# Antibody Fv edits against the cyclic AMP receptor protein

The target is the HTH crp-type domain of the cyclic AMP receptor protein from Thermus thermophilus.

Target sequence: EEARNRVAYALLKLLRQGLGPLFQIRHHELAALAGTSRETVSRVLHALAEEGVVRLGPGTVEVREAA

Starting Fv, numbered sequentially along VH and VL: VH: QVQLQQWGAGLLKPSETLSLTCAVYGGSFSSYHWSWIRQPPGKGLEWIGEIDHSGNTTYNPSLKSRVTMSVDTSKNQFSLKVSSVTAADTAVYFCARVVVSTGYMDVWGKGTTVTVSS VL: QSVLTQPPSASGTPGQRVSISCSGSSSNIGAFYVWWYQQLPGTAPKLLIFNNNKRPSGVPDRFSGSKSGTSASLAISGLRSEDEADYYCAAVDLRTRAVVFGTGTKVTVL

All structures and binding outcomes described here are computed, and none has been measured.

Design 1. Threonine in place of VL Phe32, phenylalanine in place of VL Val92 and glutamine in place of VL Ala98 are together strongly disfavored by the calculation. In the parent, VL Phe32 lies against target Ala8, Tyr9 and Leu12, VL Val92 also meets Leu12, and VL Ala98 grazes target Arg16. The edited Fv cannot be placed reliably. Losing the ring that covers this hydrophobic patch is a plausible cause, but no edit is isolated.

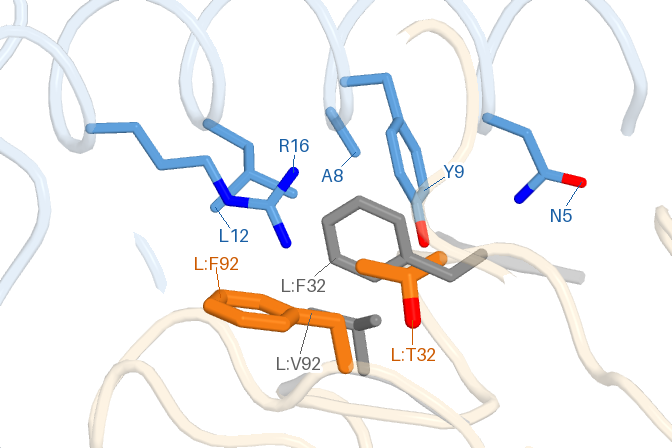
Threonine in place of VL Phe32 and phenylalanine in place of VL Val92 (old side chains gray, new orange), with target Ala8, Tyr9 and Leu12 (blue). Here and below, any dashes link polar atoms that lie close in one sampled model; the text goes by what most predictions agree on, which may be fewer bonds.

Design 2. With arginine in place of VL Ser26, phenylalanine in place of VL Tyr33 and tyrosine in place of VL Arg97, the ranking is essentially unchanged, and the parent stays. VL Arg26 still touches target Glu51, while VL Phe33 keeps target Asn5 and trades Tyr9 for Glu1 and Glu2. VL Tyr97 gives up target Leu12 and the salt bridge to Glu65. These changes may be minor or may cancel.

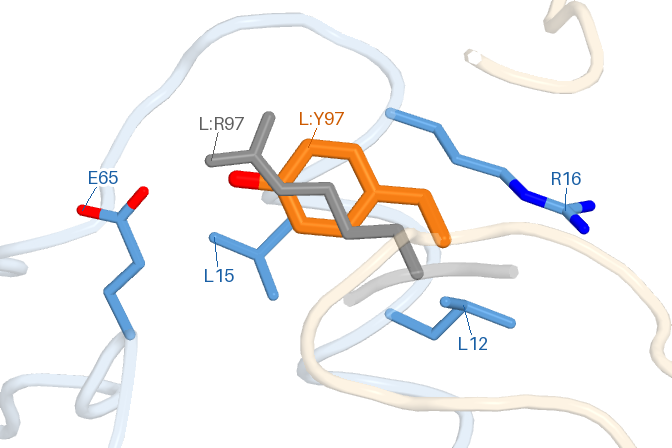
Tyrosine in place of VL Arg97, with target Leu12, Leu15, Arg16 and Glu65.

Design 3. Tyrosine in place of VL Leu94 ranks far worse. This CDR-L3 leucine nestles among target Leu11, Leu12, Leu15 and Val63. Tyrosine keeps Val63 and reaches target Val53 and the Arg64 backbone, but loses all three leucines. A flat ring with a polar tip appears poorly suited to this aliphatic patch.

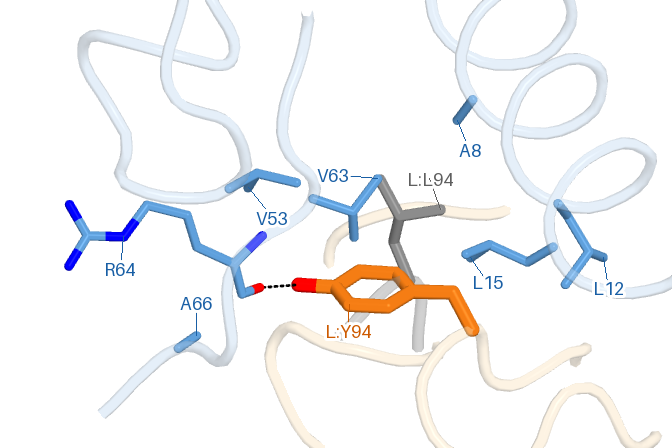
Tyrosine in place of VL Leu94, with target Leu12, Leu15, Val53, Val63 and Arg64.

Design 4. Methionine in place of VH Thr102, aspartate in place of VL Gly30 and glycine in place of VL Tyr33 rank slightly worse. The methionine and the new glycine both lose target Tyr9, and the glycine also loses Asn5. VL Asp30 forms a salt bridge with target Arg4 but sits near Glu1 and Glu51, whose like charges may offset the gain.

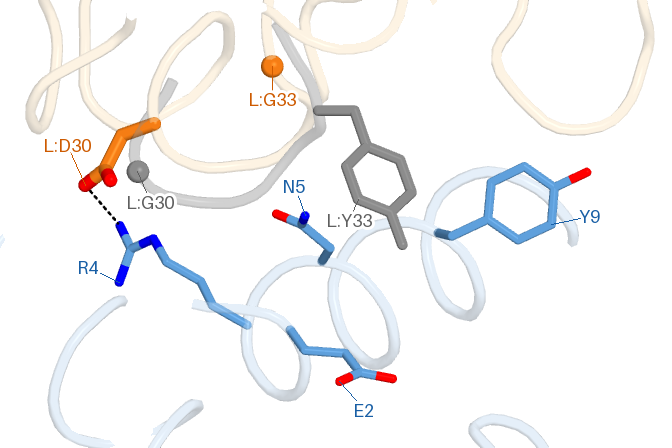
Aspartate in place of VL Gly30 and glycine in place of VL Tyr33, with target Arg4, Asn5 and Tyr9.

Design 5. Serine in place of VL Arg97 ranks about level with the parent and is not kept. Packing against target Leu12 and Leu15 disappears, as does the Glu65 salt bridge, while the backbone hydrogen bond to target Arg16 survives. VL Arg95 gains hydrogen bonds to the backbone of target Arg64 and Glu65, which may compensate.

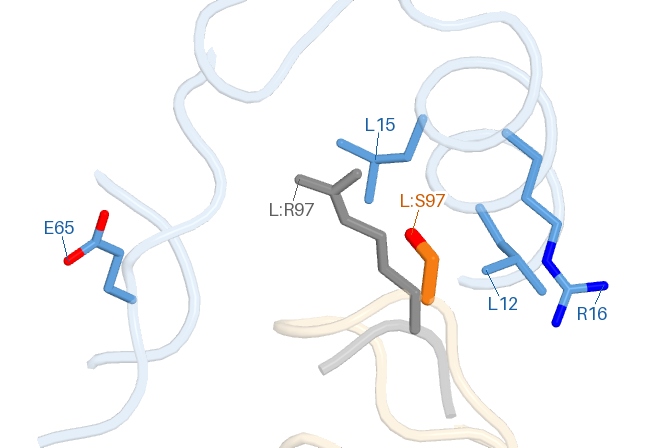
Serine in place of VL Arg97, with target Leu12, Leu15, Arg16 and Glu65.

Design 6. Asparagine in place of VL Ser26 makes little difference to the ranking, so the parent stands. Both small polar residues rest against target Glu51, suggesting that this CDR-L1 position is undemanding.

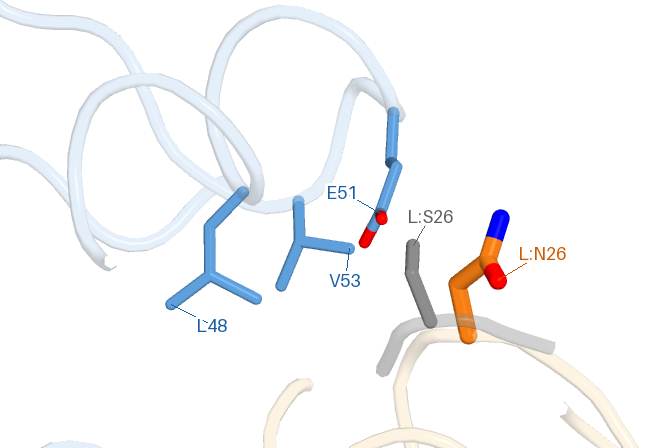
Asparagine in place of VL Ser26, with target Leu48, Glu51 and Val53.

Design 7. Leucine in place of VL Tyr33 is favored by the calculation, and this design becomes the parent. Tyrosine contacts target Asn5 and Tyr9, whereas leucine lies against Glu1 and Asn5, and its backbone hydrogen bond shifts from Tyr9 to Asn5. VH Val100 picks up a backbone hydrogen bond to target Tyr9. The smaller hydrophobic side chain may fit the start of the helix better while leaving Tyr9 accessible to CDR-H3.

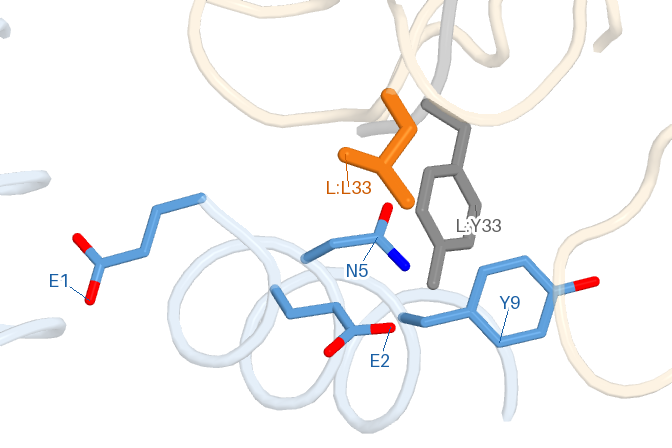
Leucine in place of VL Tyr33, with target Glu1, Glu2, Asn5 and Tyr9.

Design 8. Aspartate in place of VH Ser101 ranks about the same as the new parent and is not adopted. Serine only brushes target Tyr9, while aspartate forms a salt bridge with target Lys13. The hydrogen bond from VH Val100 to Tyr9 is lost. Surface salt bridges often barely repay the cost of shedding water, which may apply here.

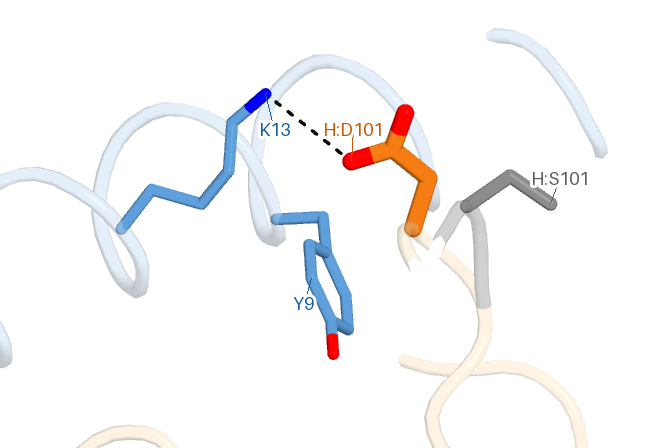
Aspartate in place of VH Ser101, with target Tyr9 and Lys13.

Design 9. Tyrosine in place of VL Ser26, glutamine in place of VL Ala31 and tryptophan in place of VL Leu94 are jointly disfavored. VL Tyr26 hydrogen-bonds to the target Glu51 backbone, and VL Gln31 bonds to target Arg4 as VL Gly30 lets go of it. VL Trp94 retains the leucine's partners and adds target Ala8 and Val53. These richer contacts do not explain the decline.

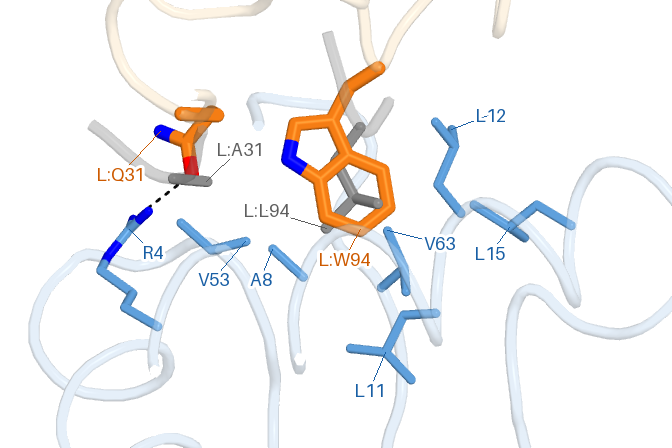
Tryptophan in place of VL Leu94 and glutamine in place of VL Ala31, with target Arg4, Leu11, Leu12, Leu15 and Val63.

Design 10. With glutamine in place of VH Glu50, arginine in place of VH Thr58 and phenylalanine in place of VL Leu33, the design ranks far worse. No dependable model of the complex emerges. In the parent, VH Glu50 forms a salt bridge with target Arg16, and VH Thr58 leans on the same arginine. Removing the acid and adding a positive charge probably makes this site repulsive, although disturbing the fit of VL Leu33 against target Glu1 and Asn5 could contribute.

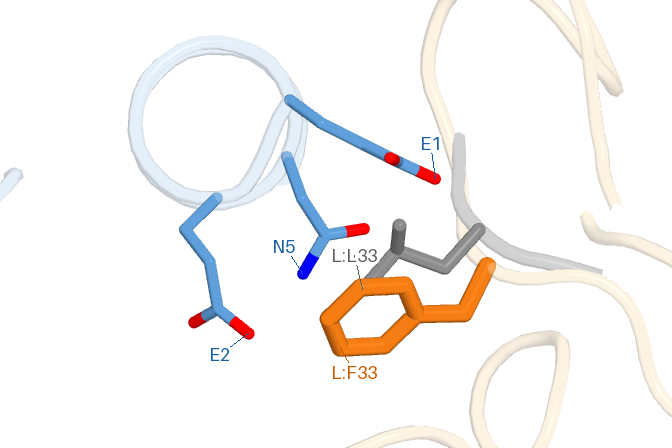
Phenylalanine in place of VL Leu33, with target Glu1, Glu2 and Asn5.

Design 11. Asparagine in place of VH Val100, tryptophan in place of VL Val92 and valine in place of VL Leu94 are heavily disfavored. The parent residues engage target Tyr9, Leu12 and the leucine patch, respectively, but the new arrangement is too uncertain to assign contacts. Valine may be too short for the patch, or tryptophan may crowd Leu12. The three effects cannot be separated.

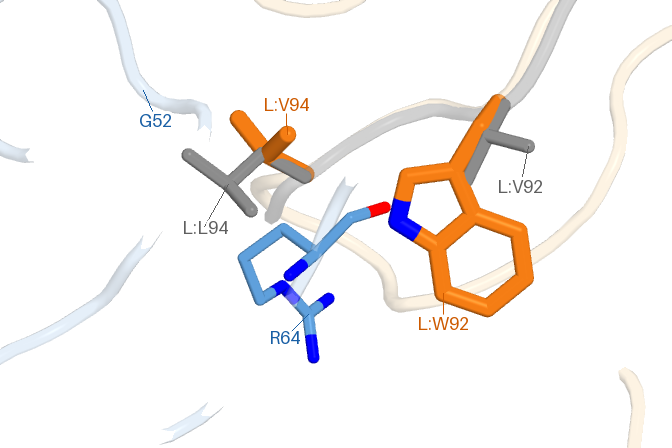
Valine in place of VL Leu94 and tryptophan in place of VL Val92, with the parent overlaid on the new pose beside target Gly52 and Arg64.

Design 12. Aspartate in place of VH Ser101, tyrosine in place of VL Val92 and serine in place of VL Thr96 rank better, and all three are carried forward. VL Tyr92 keeps target Leu12 and extends to Tyr9. VH Asp101 now rests on Tyr9 too, taking over the backbone hydrogen bond from VH Val100. Neither residue at VL position 96 makes a lasting contact. Fuller enclosure of target Tyr9 may explain the gain; since the aspartate alone is neutral in design 8, at least one VL edit seems necessary.

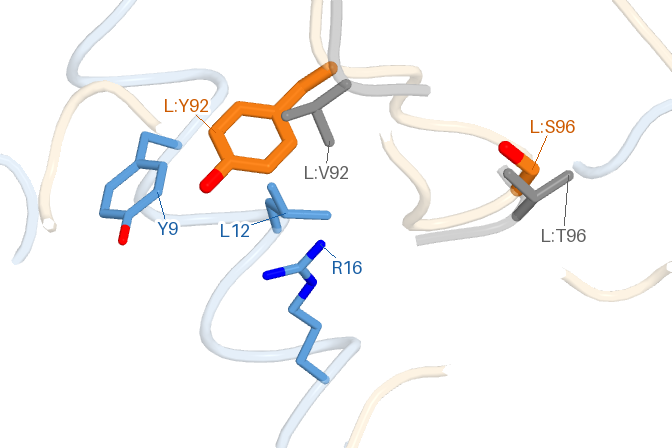
Tyrosine in place of VL Val92 and serine in place of VL Thr96, with target Tyr9, Leu12 and Arg16.

Design 13. Tyrosine in place of VL Lys54 ranks worse. The CDR-L2 lysine just reaches target Glu2, and tyrosine finds no stable partner. Elsewhere, VH Asp101 loses target Tyr9 and VL Gly30 loses target Arg4, although their neighbors gain hydrogen bonds. The lysine may supply longer-range attraction to the acidic start of the target.

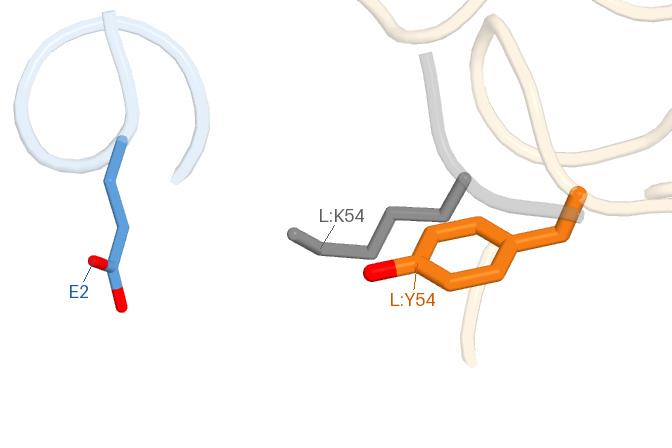
Tyrosine in place of VL Lys54, with target Glu2.

Design 14. Threonine in place of VL Val99 is favored by the calculation and is kept. Valine has no persistent contact with the target, and the similarly shaped but more polar threonine only skims target Arg16. The contacts do not account for the improvement.

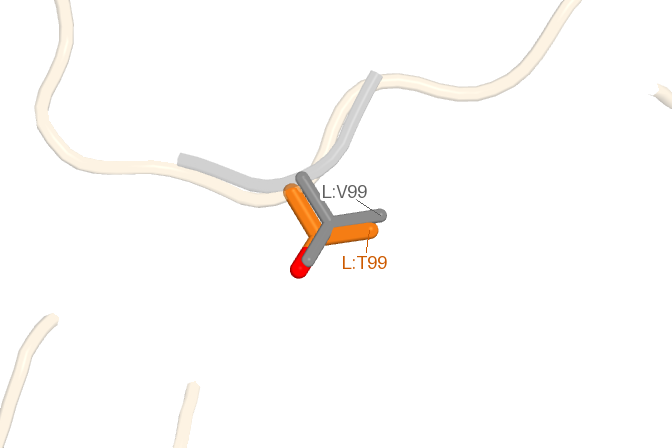
Threonine in place of VL Val99, with no target residue near enough to be drawn.

Design 14 is the best overall, ranking far better than the starting Fv, with a confidently predicted interface. It carries VH Asp101 and VL Leu33, Tyr92, Ser96 and Thr99.

Final Fv: VH: QVQLQQWGAGLLKPSETLSLTCAVYGGSFSSYHWSWIRQPPGKGLEWIGEIDHSGNTTYNPSLKSRVTMSVDTSKNQFSLKVSSVTAADTAVYFCARVVVDTGYMDVWGKGTTVTVSS VL: QSVLTQPPSASGTPGQRVSISCSGSSSNIGAFLVWWYQQLPGTAPKLLIFNNNKRPSGVPDRFSGSKSGTSASLAISGLRSEDEADYYCAAYDLRSRATVFGTGTKVTVL

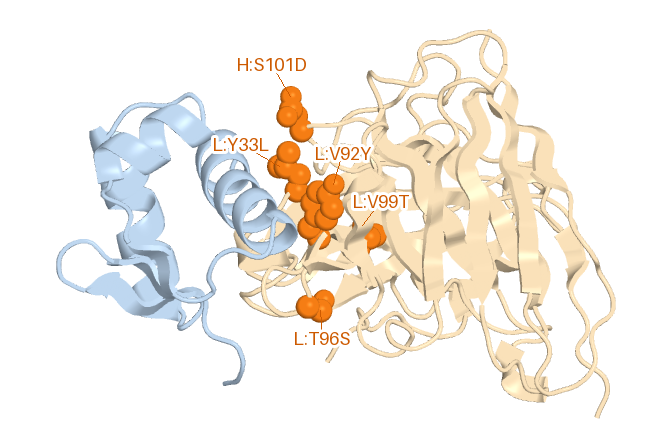
The final complex, with the target pale blue, the Fv pale orange and side chains that differ from the start as orange spheres.

The predictions favor hydrophobic coverage of the target helix running from Asn5 to Leu15. Leucine at VL position 94 fits target Leu11, Leu12, Leu15 and Val63, aromatic rings at VL positions 32 and 92 cover target Tyr9 and Leu12, and leucine is preferred to tyrosine at VL position 33. VH Asp101 adds packing and a backbone hydrogen bond at Tyr9. Around this core, the favored designs retain complementary charges: VH Glu50 at target Arg16, and VL Lys67 and Lys54 near target Glu1 and Glu2. VL positions 26 and 97 appear tolerant, and threonine is preferred to valine at VL position 99 for reasons that remain unclear.

The predictions argue most directly against tyrosine at VL positions 94 and 54. Combined edits also suggest avoiding valine or tryptophan at VL position 94, loss of the VL Phe32 ring, and a more positive surface facing target Arg16. Extra contacts or salt bridges alone do not reliably improve predicted binding.